Interviewer: The target is a serine hydrolase family protein from a bacterial candidate phylum, possibly just one domain of it.

Its sequence is: MKKVFIIHGFEGSPNGGWRPWLMGELEKQEIYTCALSMPTPENPVCGEWVDEISRHIERNTNNGIYLVGHSLGASAILRYLESAQAKPISGAVLVSGPSEKNDNRKIDSFLDKNFNFEKIKSNCKRFSIIHGDNDQNVPIDNAKFLSQKLNDELIIVENGGHLNGSDGWFKLPQCLEALNKIMK

The starting design, a 66-residue minibinder, is: MAAFSARLSPRRFEEFARRNGARIEAPPRRVDDDLYVFPVRDRDDFLLSVFARRDDDDRFTFRGAL

The two are predicted to dock like this:
Amino acid sequence: MKKVFIIHGFEGSPNGGWRPWLMGELEKQEIYTCALSMPTPENPVCGEWVDEISRHIERNTNNGIYLVGHSLGASAILRYLESAQAKPISGAVLVSGPSEKNDNRKIDSFLDKNFNFEKIKSNCKRFSIIHGDNDQNVPIDNAKFLSQKLNDELIIVENGGHLNGSDGWFKLPQCLEALNKIMK
Amino acid sequence: MAAFSARLSPRRFEEFARRNGARIEAPPRRVDDDLYVFPVRDRDDFLLSVFARRDDDDRFTFRGAL
């Protein structure tokens, strides 16, 4: 049985933006979904987010696990996949994910080190990277870097902004399409 | 985690959750015409998503894992 875990970003929640809409669409396909509530989202610590992802995955010991991350949640997925706790998963969709250090000091623990893409790819063979071309929070170069390093598709959303609720994104068909393609 | 499917009222689902050491953490969110997501905190402090499809009146088919 396929299972999808959705990880929100900095200061986010399981109920923001397009995440509830995605859950509804996947439920119609009889796919189990769970939107995680990450610890201390306003003062996030990478190790705590990785631990939360890990304990959810450890409860689900089959091969049909998919992760969907928005913003810092996408970075947390990559940190999980390179960690000693990582188990192989079937695919990941990374939406508006930062891949380099930026001016927000509160998320430094996610971005202070280079990503170990060899380790990441050893634990996940299928990725899709989705990003707004005019994202003011996370420049699109972050997504281009991830697409190059993961050697997988980049989906650019024209005028998408940060692809969050405040930019008007309460549905994200591109994410559902990418996820369905990976799950096929 | 053990999957379940049960036809219940929201009140009876709340009782079911409590008997399993879980609680409804916040009001449900509607995600489609007759489809709701209940945020459920289980005994191990996992925040789980339990779906409830409205069948009629006050009856819902709840689907999730606890």

Where does the binder sit?

Designer: Along a target helix bearing Met23, Gly24, Glu27 and Lys28, and the neighbouring strand from Tyr32 to Ala35. The site extends to a loop with Pro14 and Asn15 and another helix with Arg55, His56 and Arg59. All structures and outcomes here come from computation, not laboratory measurement.

Interviewer: What does the binder swap p.Phe51Gln do?

Designer: The mutant is predicted to bind far worse. Phe51 lies on a binder strand, resting against the target's Met23 and Glu27. With glutamine there is no reliable pose, perhaps because a flexible polar amide replaces a broad hydrophobic ring.

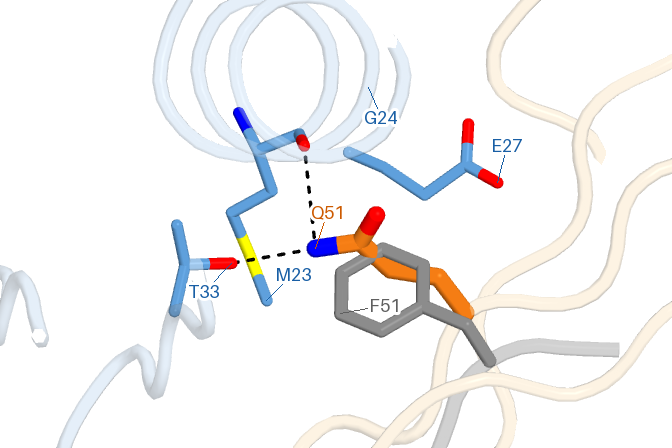
The p.Phe51Gln swap near target Met23, Glu27 and Thr33, with the old side chain gray, the new one orange and target residues blue. In every panel, a dashed line is a polar contact in that particular model; the text follows the consensus of the predictions, so the two can differ.

Interviewer: And p.Leu48Tyr, on the same strand?

Designer: Predicted binding is worse. Leu48 only grazes the target's Tyr32 and Cys34, and the tyrosine mutant cannot be placed with confidence. There may be too little room for a large ring.

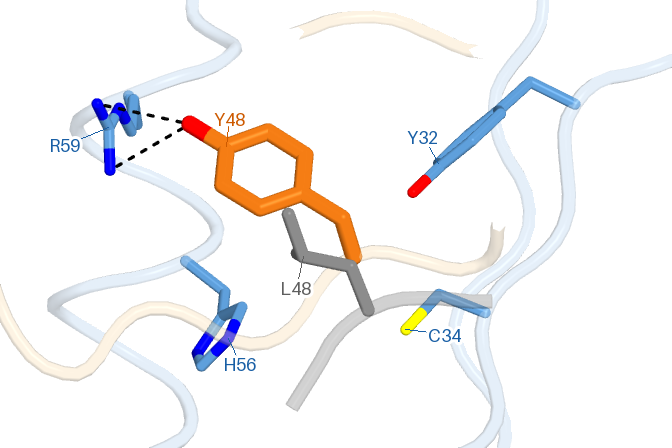
The p.Leu48Tyr swap beside target Tyr32, Cys34, His56 and Arg59.

Interviewer: What about p.Phe51His?

Designer: It is predicted to bind far worse, and its position on the target is uncertain. Histidine keeps a ring, but a smaller, more polar one, which probably covers the target's Met23 less well than phenylalanine.

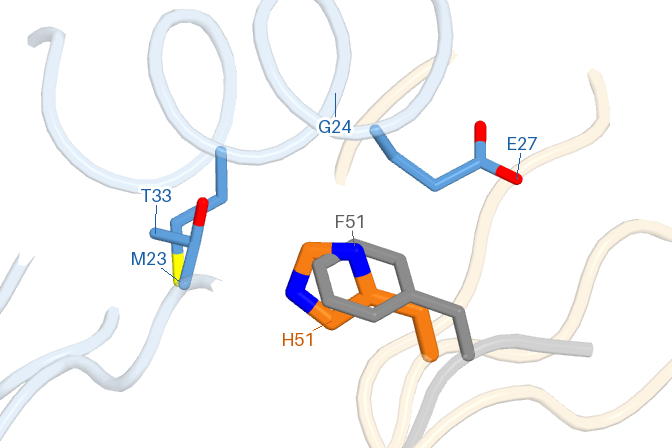
The p.Phe51His swap beside target Met23, Glu27 and Thr33.

Interviewer: How does p.Leu47Lys fare?

Designer: Worse, by the prediction. The binder's Leu47 lightly touches target Cys34, Ser37 and His56. Lysine yields no dependable pose, possibly because it brings a charge where none of those neighbours is acidic.

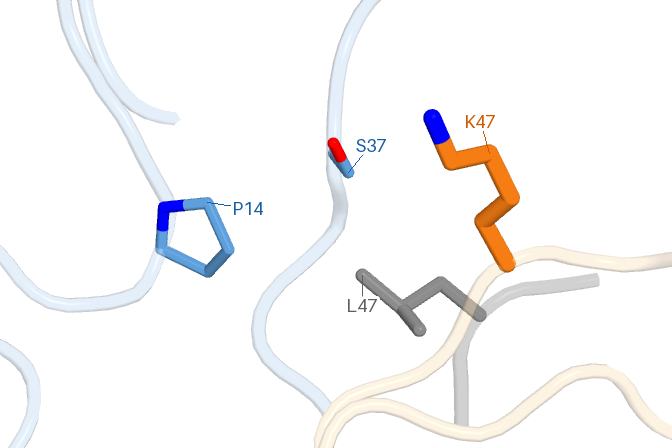
The p.Leu47Lys swap near target Pro14 and Ser37.

Interviewer: And p.Phe51Asn?

Designer: That mutant is also predicted to bind far worse, with no settled placement. Asparagine is short and polar, so it likely cannot reproduce the ring's contact with target Met23 and the carbon chain of Glu27.

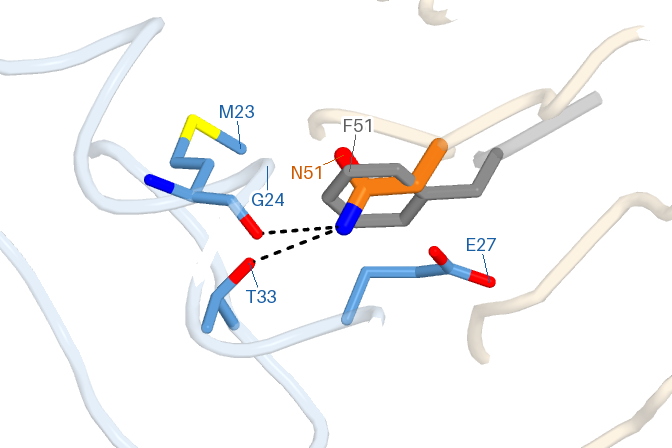
The p.Phe51Asn swap with target Met23, Gly24 and Glu27.

Interviewer: What happens with p.Asp32Asn?

Designer: The prediction is for worse binding. Asp32, on another binder strand, forms a salt bridge with the target's Lys28. Asparagine has nearly the same shape without the charge, and the pose becomes uncertain, suggesting that the attraction matters.

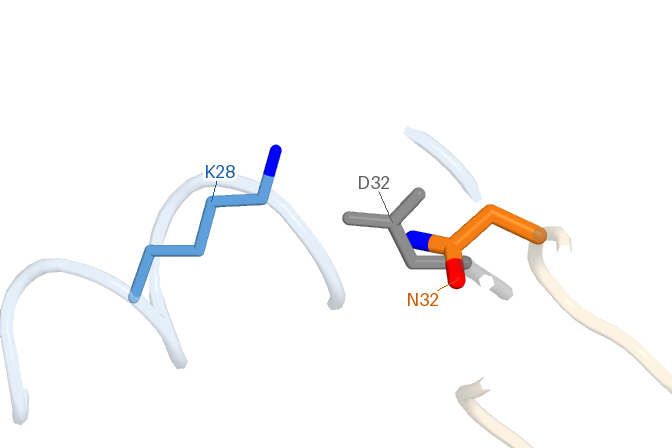
The p.Asp32Asn swap beside target Lys28.

Interviewer: What about p.Arg63Phe?

Designer: Predicted binding is far worse. From the binder's last strand, Arg63 makes a salt bridge with target Glu27. Phenylalanine cannot pair with an acid, which may be why no convincing pose emerges.

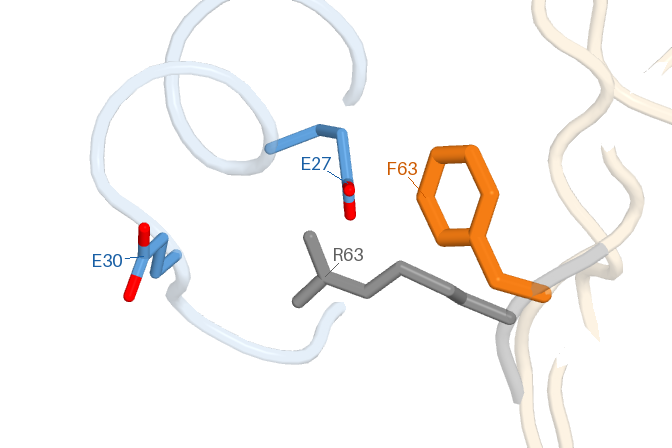
The p.Arg63Phe swap near target Glu27 and Glu30.

Interviewer: And p.Ser49Asn?

Designer: This one is predicted to bind far worse. The binder's Ser49 just brushes target Met23 and the strand from Tyr32 to Ala35. The mutant has no trustworthy pose; a larger polar group may be costly to bury on this mostly nonpolar patch.

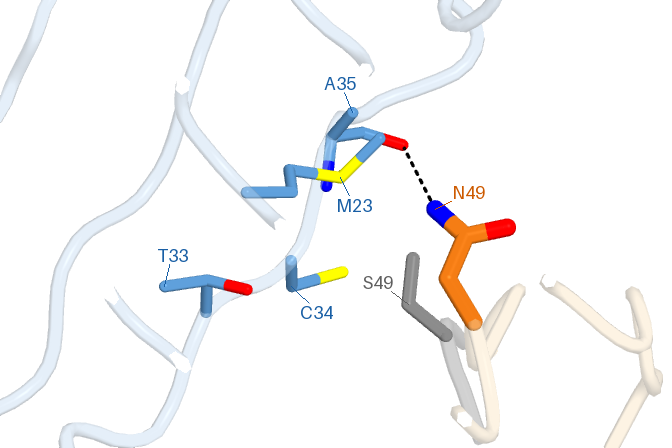
The p.Ser49Asn swap with target Met23, Thr33, Cys34 and Ala35.

Interviewer: What does p.Ala65Phe do?

Designer: It makes predicted binding worse. Ala65, near the binder's end, scarcely meets target Tyr32, and phenylalanine leaves the placement in doubt. Crowding is possible, but so faint a contact explains little.

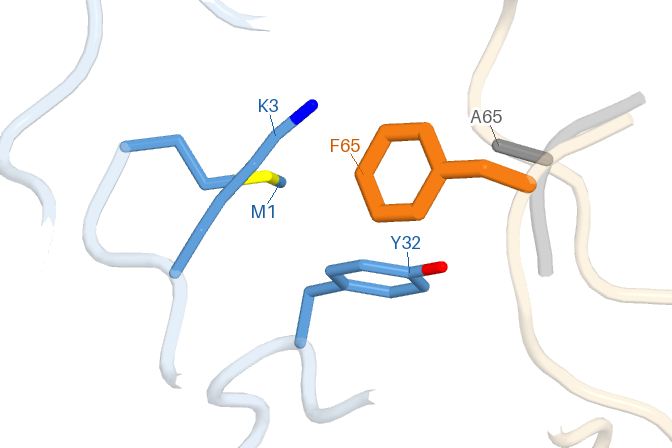
The p.Ala65Phe swap near target Met1, Lys3 and Tyr32.

Interviewer: How about p.Asp45Arg?

Designer: The mutant is predicted to bind far worse and lacks a reliable pose. The binder's Asp45 hydrogen-bonds through its backbone to target Arg55. Arginine could keep that bond in principle, but its positive charge may be repelled by target Arg55 and Arg59.

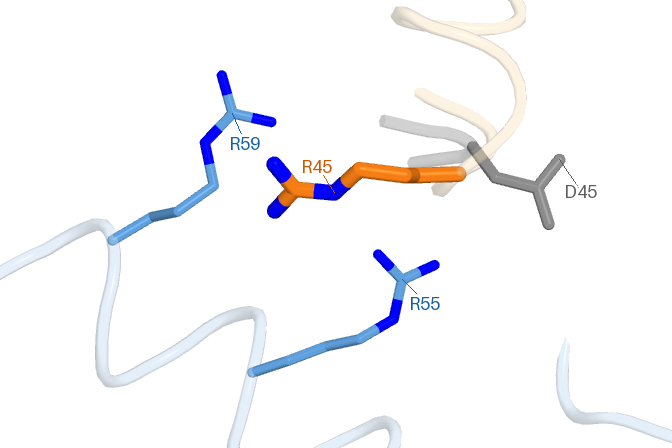
The p.Asp45Arg swap laid onto the earlier design's pose, with target Arg55 and Arg59.

Interviewer: And p.Asp45Tyr/p.Phe51Ala together?

Designer: Far worse binding is predicted, with no clear pose. Tyrosine removes a negative charge near target Arg55, while alanine removes the ring that meets target Met23 and Glu27. Either could hurt, and their shares cannot be separated. The start remains the best design so far.

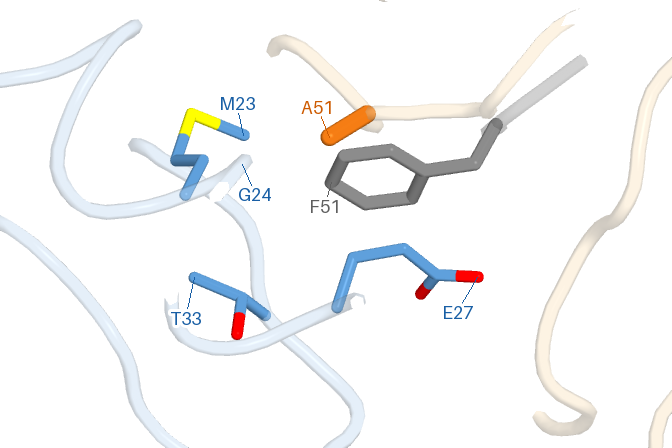
The p.Phe51Ala swap from this pair, beside target Met23, Glu27 and Thr33.

Interviewer: What about p.Asp32Asn/p.Ser49Phe?

Designer: The pair is predicted to bind better and becomes the best design so far. Where serine made glancing contacts, Phe49 packs against target Pro14, Met23, Cys34 and Ala35. Asn32 gives up the salt bridge, only skimming target Gly24, Glu25 and Lys28. The binder's Phe51 also gains contact with target Thr33, while its Val31 loses contact with target Pro20. Since p.Asp32Asn alone is unfavorable, the gain probably comes from phenylalanine filling out that nonpolar patch. Both swaps carry forward.

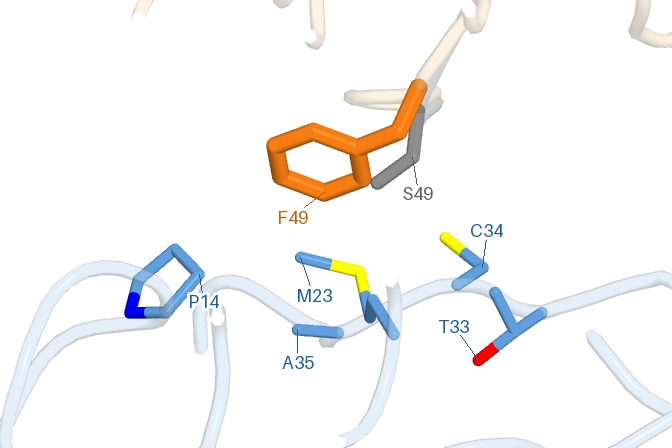
The p.Ser49Phe swap among target Pro14, Met23, Thr33, Cys34 and Ala35.

Interviewer: From there, what does p.Asn32His/p.Leu47Met do?

Designer: It is predicted to bind far worse. Binder Asn32 lightly touches the helix around target Lys28, and Leu47 grazes target Pro14, Cys34, Ser37 and His56. Histidine adds bulk and methionine adds flexibility, but with the new pose unresolved, neither can be singled out.

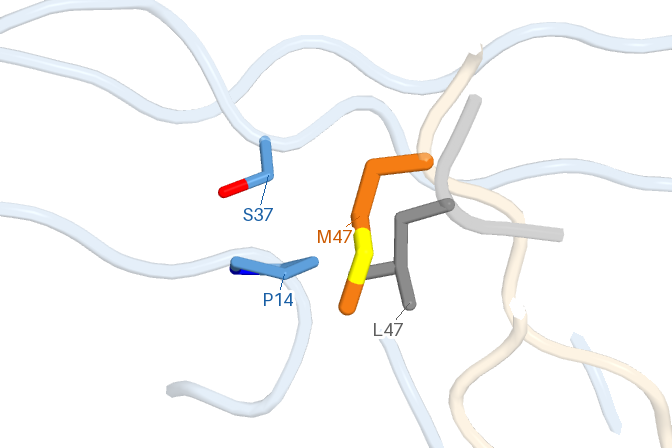
The p.Leu47Met swap from this pair, near target Pro14 and Ser37.

Interviewer: And p.Leu48Val?

Designer: Predicted binding is better, so this is now the best design so far. Valine keeps leucine's light contacts with target Tyr32, Cys34 and Arg59, but no longer reaches His56. The binder's loop residue Asp44 gains a salt bridge with target Arg59. Valine suits strands, and its smaller size may let the surfaces settle together, which would also fit the tyrosine result.

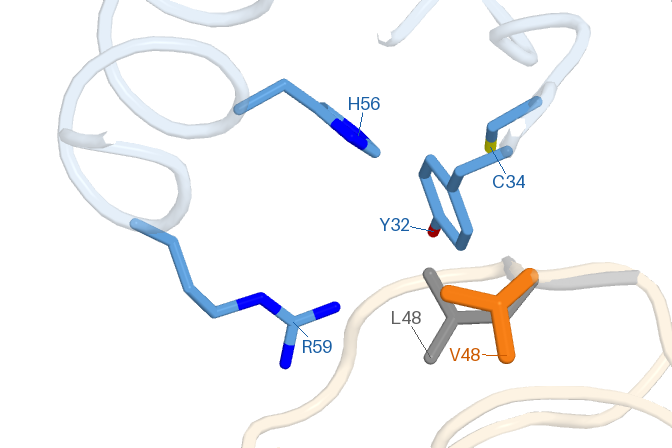
The p.Leu48Val swap beside target Tyr32, Cys34, His56 and Arg59.

Interviewer: What happens with p.Asn32Asp?

Designer: The mutant is predicted to bind better and takes over as the best design so far. Asparagine hardly reaches target Lys28, whereas aspartate lies against it and restores the salt bridge. Binder Val31 also gains packing on target Gly24. The costs appear smaller: Asp32 sits near the target's similarly charged Glu25, and binder Arg53 loses a salt bridge with target Glu27.

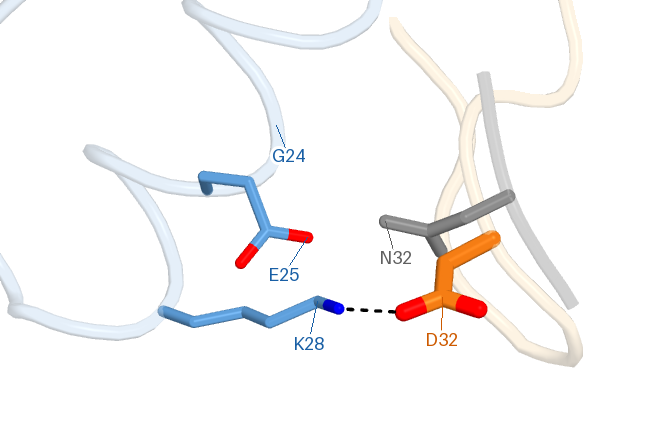
The p.Asn32Asp swap with target Gly24, Glu25 and Lys28.

Interviewer: And p.Phe46Glu/p.Phe49Gly?

Designer: Predicted binding is far worse, and no credible pose is found. Binder Phe46 lies against target Arg55, His56 and Arg59, while Phe49 covers the patch around target Met23. Glutamate might attract the arginines, but it lacks a flat face, and glycine offers no side chain. Losing both rings probably removes much of the packing, though neither swap is isolated.

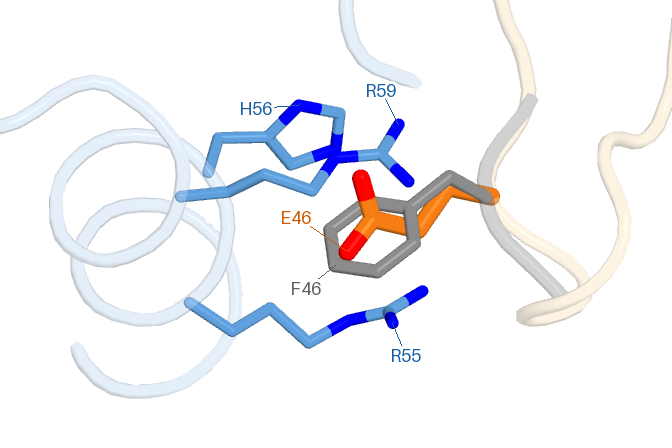
The p.Phe46Glu swap laid onto the earlier design's pose, with target Arg55, His56 and Arg59.

Interviewer: Which design is best overall?

Designer: The one carrying p.Leu48Val/p.Ser49Phe, with its original Asp32 restored. It is predicted to bind far better than the start, and its modelled interface is confident.

Its sequence is: MAAFSARLSPRRFEEFARRNGARIEAPPRRVDDDLYVFPVRDRDDFLVFVFARRDDDDRFTFRGAL

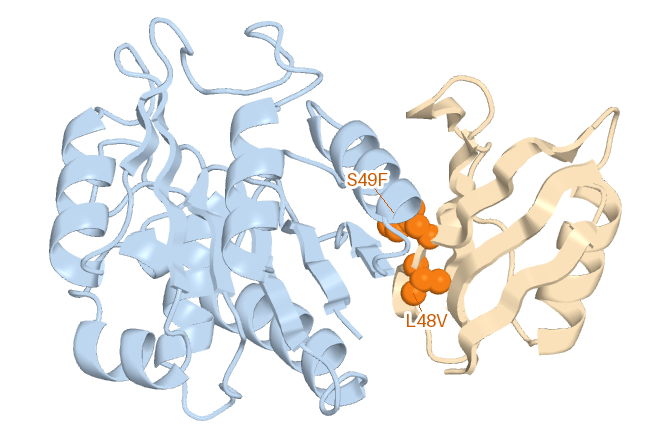
The final complex, with the target pale blue, the binder pale orange and the side chains changed by p.Leu48Val/p.Ser49Phe as orange spheres.

Interviewer: So what does this target want from a binder?

Designer: The predictions favor a hydrophobic centre, with phenylalanines at binder positions 49 and 51 covering target Met23 and its neighbours. Binder Val31 and Leu35 line the target helix around Gly24, and Phe46 lies against target Arg55, His56 and Arg59, though none of these is tested alone. Position 48 does best with compact valine.

Around that centre, they favor complementary charges: binder Asp32 for target Lys28, binder Arg63 for target Glu27, and binder Asp42, Asp44 and Asp45 near the target's arginines. They disfavor polar replacements at binder position 51, asparagine at 49, positive charge at 45 or 47, large rings at 48 or 65, and giving up the salt bridges at 32 and 63.